# Reading a nanobody interface, side chain by side chain

A tryptophan sits in a loop of the target, and two different loops of the starting binder rest against it. The target is a membrane protein from Rhodospirillales, possibly just one domain of it, and the binder is a 125-residue nanobody. All structures and binding effects here are computed, not measured.

Target sequence: MQWTWDDTKDRRNRAKHGLPLSMGEVGLNDPLAISVPDPHPDGDRWISICAVGGRTVVVVHTWPDDGDREEAVGRIISVRPATSHERKRYEDGG

Starting nanobody: QVQLQESGGGLVQAGGSLRLSCAASGRTSSIVVTGWFRQAPGKEREFVAAIMWGPSITKYVDSVKGRFTISRDNSKNTVYLEMNSLKPEDTAVYYCGAATYYINDSSRLEYYKYWGQGTQVTVSS

Folding the sequences together gives this model.
Amino acid sequence: MQWTWDDTKDRRNRAKHGLPLSMGEVGLNDPLAISVPDPHPDGDRWISICAVGGRTVVVVHTWPDDGDREEAVGRIISVRPATSHERKRYEDGG
Amino acid sequence: QVQLQESGGGLVQAGGSLRLSCAASGRTSSIVVTGWFRQAPGKEREFVAAIMWGPSITKYVDSVKGRFTISRDNSKNTVYLEMNSLKPEDTAVYYCGAATYYINDSSRLEYYKYWGQGTQVTVSS
């Protein structure tokens, strides 16, 4: 799985949340990440609760239909700090 | 509240085929992963295969790779396990389970929240 993102969205995410979208790529490689569908009119969105360097973050991203291929490309849409409830969900395993 | 019902089990000769079905009802939109497990007498329930309700992501235990295929029909809220080249060691009660979130290790029993009652598969030598 390869990850990409829009540079304009990265700038907006840094301004809004203080985090780069590239942190989402690290978080999505967390083997303990918890992912749920994010119903959206555009479809194909997911919310993943991930650990990055001792922090818990929430990543909104796509997950393409061929997502188990090495060359598959997903898009990172936003990254933000997890709330205390989301961190607890991650620590409890779901 | 998700209910699961397995069907399609039976008696078959070694080398034969069976197709198991796992029909889901209730809040089926909350299902993210459906998995198949099996339990032979005197053994612990073991992972067989899992399928994600979204991307084409499937996982199999090594002993069934190339013989079993997991698939789904979203319009029927049903997951299938196509079992080919069956062996006597495949004899077990087969259970389907469902989980409401995705994690990388979908082979763990405690990950699945909802379970069916099982269907018997018996493979004669």
């Amino acid at each position: 799985m390869q990850w990409t993102w829009d540079d304009t969205k990265d700038r907006r995410n840094r301004a809004k949340h203080g985090l780069p979208l590239s942190m989402g790529e690290v978080g999505l490689n967390d083997p303990l990440a918890i992912s749920v569908p994010d119903p959206h009119p555009d479809g194909d969105r997911w919310i993943s609760i991930c650990a990055v360097g001792g922090r818990t973050v929430v990543v909104v991203h796509t997950w393409p239909d061929d997502g188990d291929r090495e060359e598959a490309v997903g898009r990172i849409i936003s990254v933000r700090p997890a709330t205390s409830h989301e961190r607890k969900r991650y620590e409890d395993g779901g | 509240q998700v209910q699961l019902q397995e069907s399609g089990g039976g008696l078959v000769q070694a080398g034969g085929s069976l197709r198991l079905s796992c029909a889901a009802s209730g809040r089926t939109s909350s299902i993210v992963v459906t998995g198949w497990f099996r339990q032979a007498p005197g053994k612990e329930r073991e992972f067989v295969a899992a399928i994600m309700w979204g991307p084409s992501i499937t996982k199999y235990v090594d002993s069934v790779k190339g013989r079993f295929t997991i698939s789904r029909d979203n319009s029927k809220n049903t997951v299938y396990l196509e079992m080919n080249s069956l062996k006597p060691e495949d004899t077990a009660v087969y259970y389907c389970g469902a989980a409401t979130y995705y994690i990388n290790d979908s082979s763990r029993l405690e990950y699945y929240k909802y379970w069916g009652q099982g269907t018997q598969v018996t493979v004669s030598s």

Residues are numbered sequentially along each chain, not by an antibody scheme. The tryptophan is the target's W63, and the binder reaches it with M52, P55 and I57 of CDR2 and Y102 of CDR3. CDR3 also runs along the target strand containing I34 and S35, while V32 of CDR1 meets the target's P37 and W46.

Every mutation is in the binder. Each variant is built from, and compared with, the best design so far, which we call the template.

## Y101F and Y111V

Y101, in CDR3, lies against the target's I34 and G94 and hydrogen-bonds to the backbone of G93. Y111 has no lasting contact. With Y101F and Y111V, the binder is predicted to grip the target better, and this variant becomes the template.

F101 gives up the hydrogen bond and rests on the target's I34, G93 and G94, while V111 stays out of contact. Nearby, the binder's I103 reaches the target's L32, and N104 gains hydrogen bonds to the backbone of the target's L28 and A33. Losing the hydroxyl may let CDR3 settle more closely, although Y111V could also contribute.

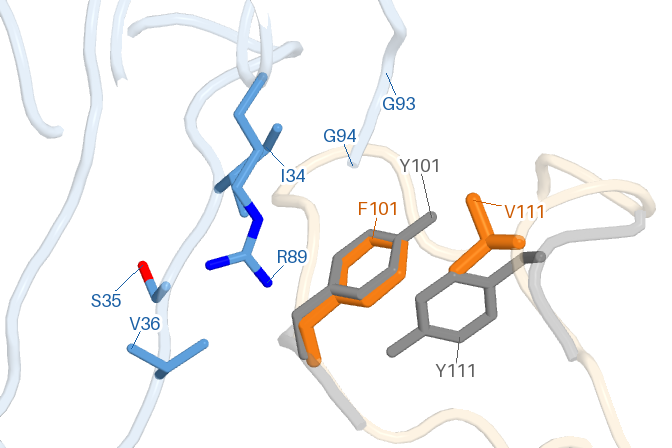
Y101F and Y111V, with target I34, G93 and G94; old side chains are gray, new ones orange and target residues blue. These views use one predicted model apiece and draw its polar contacts as dashes; the text goes by what most predictions agree on, which may be fewer bonds.

## V32L and I57L

V32 touches the target's P37 and W46, and I57 touches W63 and G67. With leucine at both positions, predicted binding goes down, so the template stays.

L32 keeps P37 but loses W46, whereas L57 keeps its partners and adds the target's D68. Valine and isoleucine branch at the beta carbon, close to the backbone, and leucine branches one atom farther out. That shape may fit less well at either position.

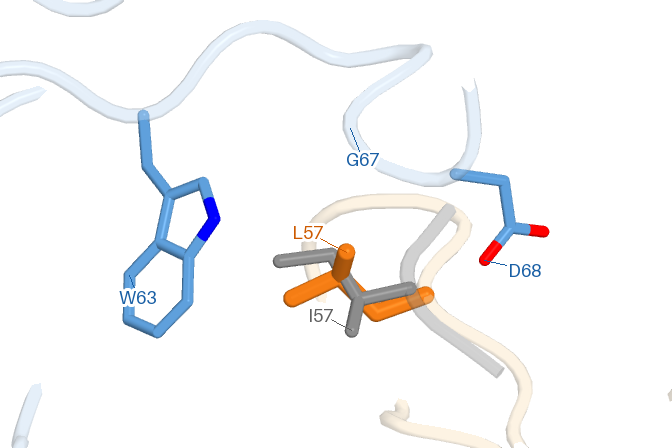
I57L, with target W63, G67 and D68.

## P55R and S56Y

In CDR2, P55 rests on the target's W46 and W63, and S56 hydrogen-bonds with the backbone of D65 and D68. The variant carrying P55R and S56Y is the weaker predicted binder and is set aside.

R55 forms salt bridges with the target's D44 and D65 and a hydrogen bond to the W63 backbone, but it no longer stacks against the tryptophans. Y56 keeps only the backbone pairing with D65, and the binder's I103 loses the target's I34. Exposed salt bridges compete with water, so they may be poor compensation for lost nonpolar contact.

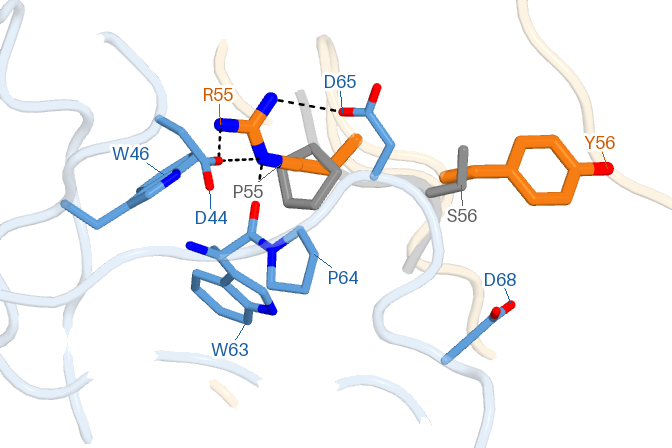
P55R and S56Y, with target D44, W46, W63 and D65.

## F101Y and S106V

F101 covers the target's I34, G93 and G94, while S106 has no stable partner. With F101Y and S106V, the binder is expected to hold the target less well, and neither mutation is kept.

Y101 recovers its hydrogen bond to the G93 backbone, and V106 makes no steady contact. This agrees with a preference for phenylalanine at 101, but again a second mutation prevents a clean assignment.

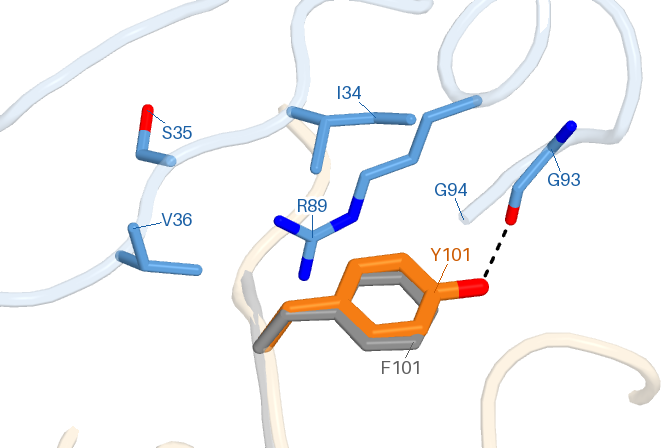
F101Y, with target I34, G93 and G94.

## V32Y and R108V

V32 sits against the target's P37 and W46, and R108 of CDR3 lies on the target's L32. After V32Y and R108V, predicted binding falls sharply, and the template stands.

The variant cannot be placed reliably on the target, so there are no new contacts to read. Tyrosine may be too large for the space valine fills, or the shorter side chain at 108 may lose useful contact.

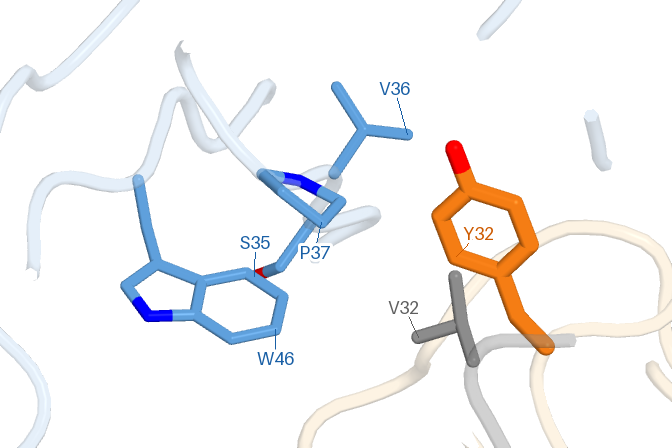
V32Y, with target P37 and W46.

## G54N

G54, in CDR2, only brushes the target's D65. The G54N variant is predicted to be neither stronger nor weaker, and it is not carried forward.

N54 grazes the target's D44, W46 and D65. The binder's P55 gains contact with D65, while S56 loses its backbone pairing with that residue. These small changes may cancel.

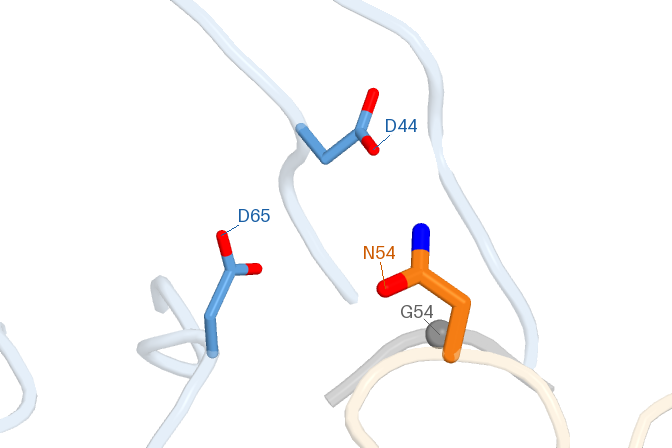
G54N, with target D44 and D65.

## Y102G

Y102 pairs backbone to backbone with the target's S35 and rests on S35 and W63. With Y102G, the modelled grip is far worse, and the mutation is dropped.

No dependable bound structure emerges. Glycine can still make backbone hydrogen bonds, so the likely causes are the missing ring against W63 and a more flexible CDR3. This single mutation shows how much the model depends on one side chain.

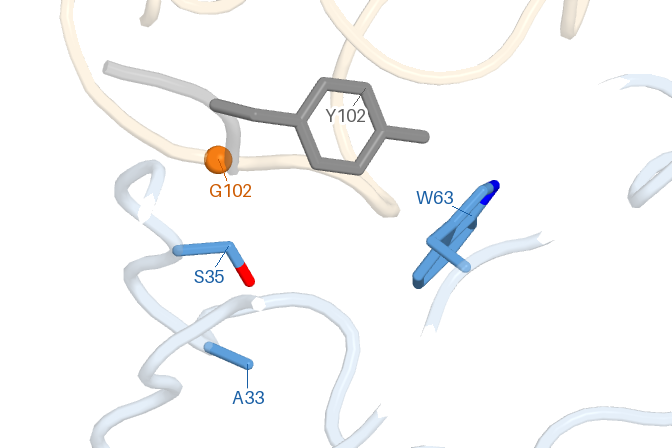
Y102G, with target A33, S35 and W63.

## P55E and I103P

P55 contacts the target's W46 and W63, and I103 contacts L32 and I34. P55E and I103P together send predicted binding far below the template, which remains unchanged.

The binder's placement becomes uncertain, and either mutation could be responsible. Glutamate brings negative charge near the target's D65. Proline removes a backbone NH and restricts the chain between binder residues 102 and 104, both of which pair with the target's backbone.

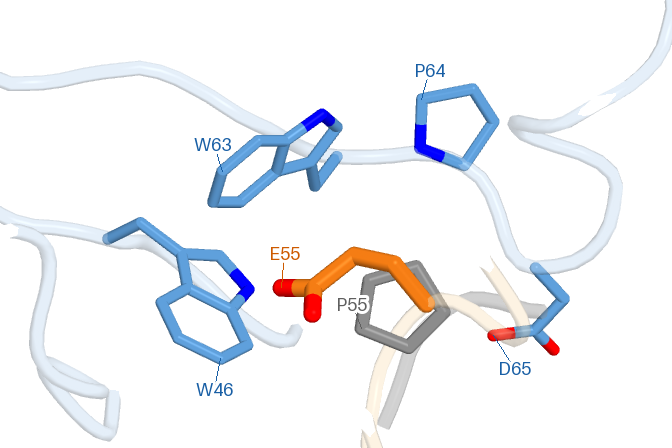
P55E laid onto the earlier design's pose, with target W46, W63 and D65.

## V32I and T100N

V32 rests on the target's P37 and W46, while T100 of CDR3 only skims V36. The variant with V32I and T100N is the stronger predicted binder and becomes the template.

I32 keeps both partners, and N100 remains at the fringe. The binder's D105 gains contact with the target's P31, while Y102 no longer leans on S35. Isoleucine adds a carbon while keeping the beta branch, which may fill the space better, though T100N could instead be helping to shape CDR3.

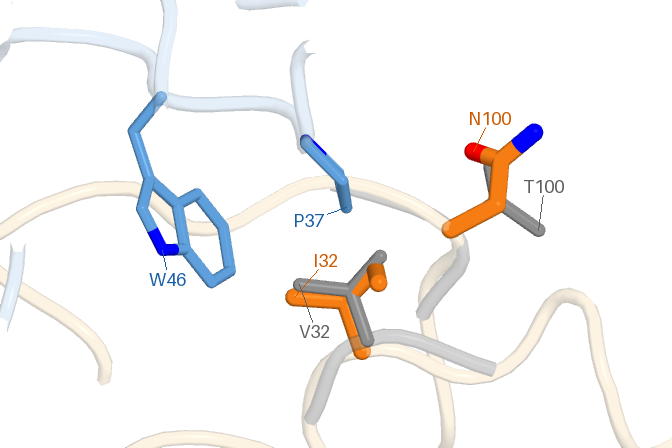
V32I and T100N, with target P37 and W46.

## F101H

F101 lies on the target's I34, G93 and G94. With F101H, the binder is predicted to grip less well, so phenylalanine stays.

H101 touches I34 and G94 and, like tyrosine, hydrogen-bonds to the G93 backbone. Here the mutation stands alone, so we can see that gaining this bond need not help. The site appears to prefer a nonpolar ring, perhaps because burying polar atoms means stripping away their water.

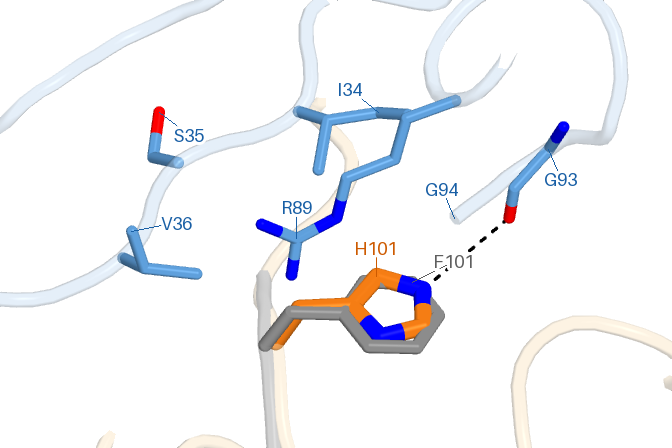
F101H, with target I34, G93 and G94.

## Y102W and D105E

Y102 pairs with the backbone of the target's S35 and touches W63. D105 pairs with the backbone of the target's P31 and rests against it. Y102W and D105E leave predicted binding level, and the template is retained.

Both new residues preserve these contacts, and W102 also leans on S35. There seems to be room for a larger ring and a longer acid, with no net benefit from the pair.

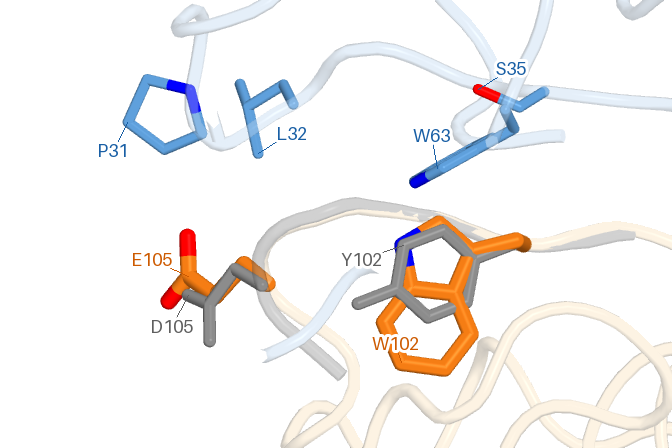
Y102W and D105E, with target P31, S35 and W63.

## Y102F

The template again offers Y102, bonded to the target's S35 backbone and resting on W63. The Y102F variant is computed to bind about as well and is not adopted.

F102 keeps both interactions and adds contact with S35. The hydroxyl therefore looks dispensable. Taken with the glycine and tryptophan variants, this suggests that the ring is what matters.

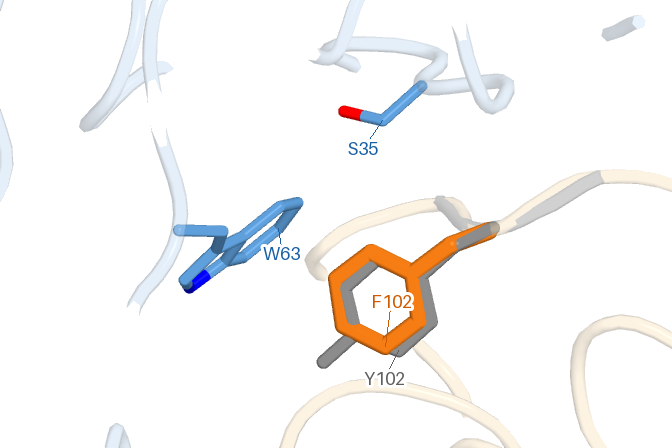
Y102F, with target S35 and W63.

## I32L and I57P

I32 touches the target's P37 and W46, and I57 touches W63, G67 and D68. With I32L and I57P, the expected grip is much weaker, and both isoleucines stay.

The model finds no convincing placement. Leucine at 32 has already appeared in a weaker variant, and proline at 57 could distort CDR2 where it follows the target's loop. Their effects cannot be separated.

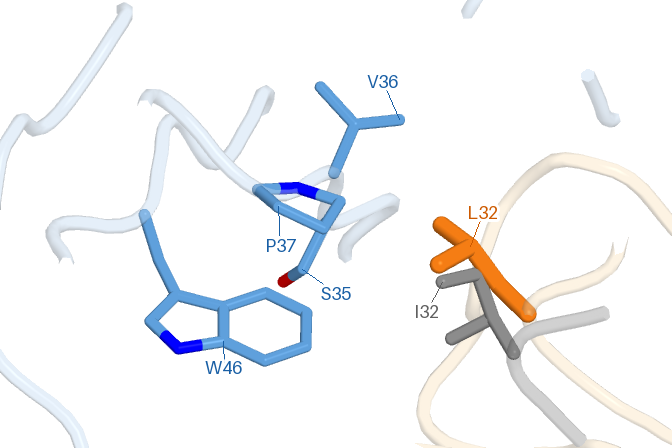
I32L, with target P37 and W46.

## I57L and F101I

I57 spans the target's W63, G67 and D68, and F101 covers I34, G93 and G94. I57L and F101I bring predicted binding down and are discarded.

L57 retains only W63, and the binder's S56 loses a hydrogen bond to the target's D65. I101 touches the target's I34, V36 and G94 but not G93, and Y102 regains contact with S35. Both replacements are hydrophobic, so shape is the likely problem at one or both sites.

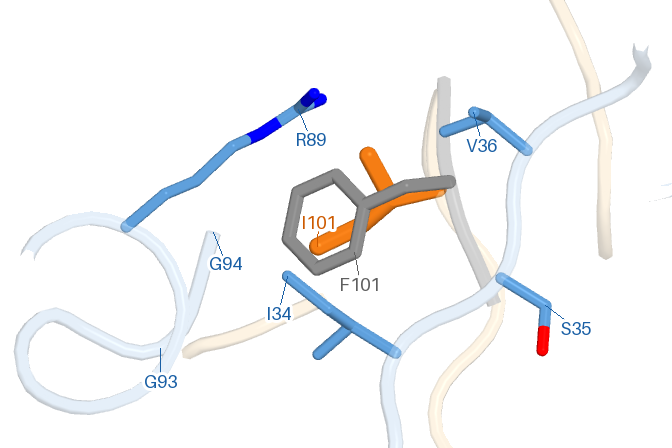
F101I, with target I34, V36, G93 and G94.

## S56D and N100Y

S56 hydrogen-bonds to the backbone of the target's D65, and N100 lightly touches V36. The variant with S56D and N100Y is predicted to be the weaker binder, so the template holds.

D56 keeps the backbone pairing but loses serine's additional bond to D65. Y100 stays marginal, and Y102 again leans on the target's S35. An acid beside the target's D65 and D66 is probably repelled, although N100Y may share the cost.

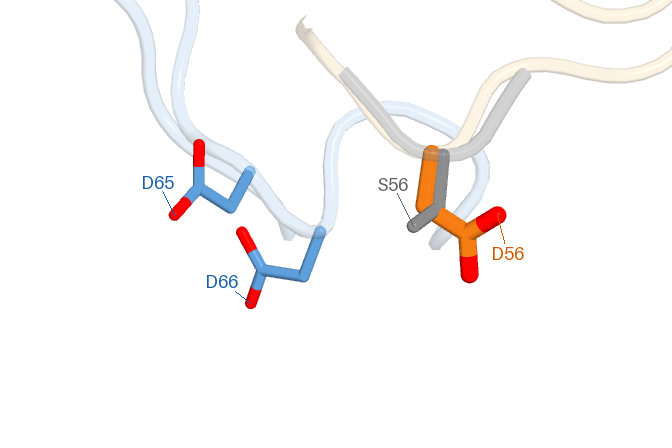
S56D, with target D65 and D66.

## F101S

The ring of F101 spreads over the target's I34, G93 and G94. With F101S, the predicted grip is far worse, and the mutation is rejected.

S101 only grazes the target's I34, S35, V36 and R89. The binder's S56 also loses a hydrogen bond to D65, while Y102 gains contact with S35. Serine is presumably too small and polar to cover this surface, a task histidine can still partly perform.

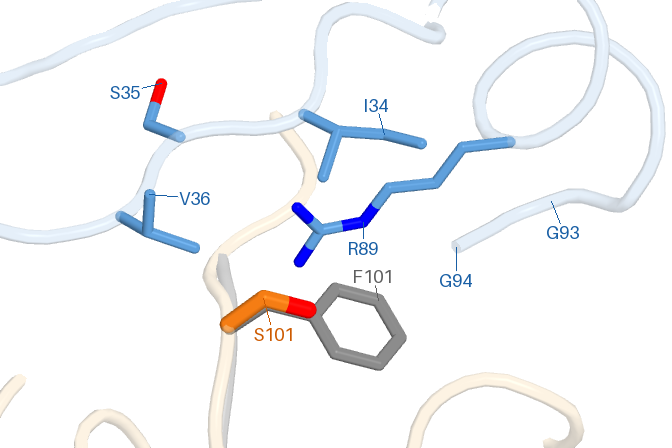
F101S, with target I34, S35, V36 and R89.

## I103V

I103 contacts the target's L32 and I34. I103V raises predicted binding, and this variant becomes the template.

V103 keeps L32 and gives up I34, so the contacts alone do not explain the gain. Removing one carbon may relieve crowding while preserving the beta branch that suits an extended backbone.

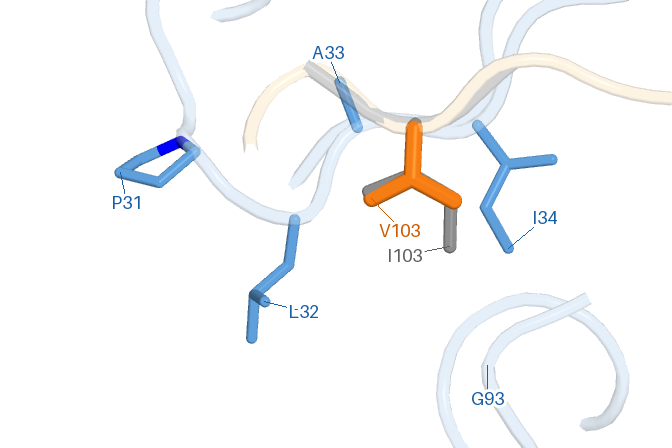
I103V, with target L32, A33 and I34.

## N100G and V103I

N100 skims the target's V36, and V103 rests on L32. The variant with N100G and V103I is the weaker predicted binder, and the template is kept.

G100 remains marginal, I103 regains the target's I34, and the binder's I57 loses the target's D68. Reversing I103V plausibly accounts for the decline, since that mutation helped on its own. Glycine may also loosen the loop.

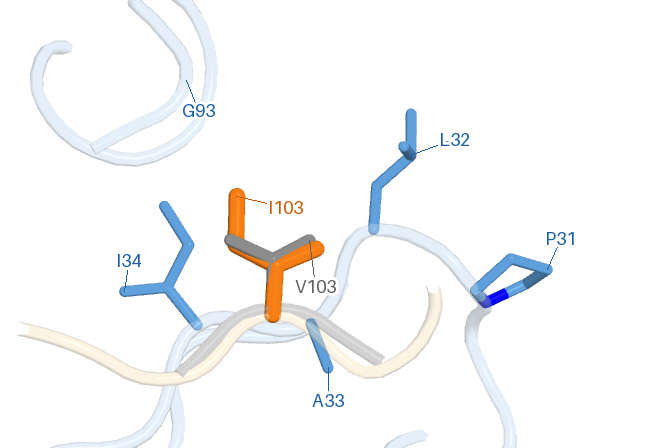
V103I, with target L32, A33 and I34.

## The final design

The best design overall is the I103V variant, which carries V32I, T100N, Y101F, I103V and Y111V relative to the start. It is predicted to bind far better than the starting nanobody, and its interface is modelled with confidence.

Final sequence: QVQLQESGGGLVQAGGSLRLSCAASGRTSSIIVTGWFRQAPGKEREFVAAIMWGPSITKYVDSVKGRFTISRDNSKNTVYLEMNSLKPEDTAVYYCGAANFYVNDSSRLEVYKYWGQGTQVTVSS

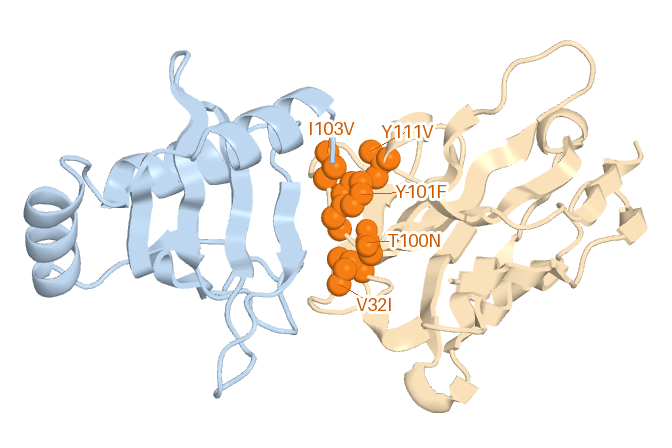
The whole final complex, with the target pale blue, the binder pale orange and side chains that differ from the start as orange spheres.

## What this target wants from a binder

The predictions favor a CDR3 that pairs with the target's backbone, using binder residues 102, 104 and 105 against S35, A33 and P31. Along this stretch, they favor phenylalanine at 101 over the target's I34 and terminal glycines, an aromatic ring at 102 against W63, and a compact valine at 103 on L32.

Around the target's W46 and W63, the favored design presents nonpolar side chains: I32, M52, P55 and I57. Its S56 and T58 hydrogen-bond with the acidic loop from D65 to D68. This guidance is less certain, because positions 32, 55, 56 and 57 change only in paired mutations, and 52 and 58 are never varied.

The clearest predicted penalties come from a small or polar residue at 101 and from removing the ring at 102. Paired mutations also argue against leucine or tyrosine at 32, leucine at 57, charge at 55 or 56, and proline at 57 or 103. On this surface, the predictions favor well-fitted nonpolar side chains and backbone pairing over added salt bridges.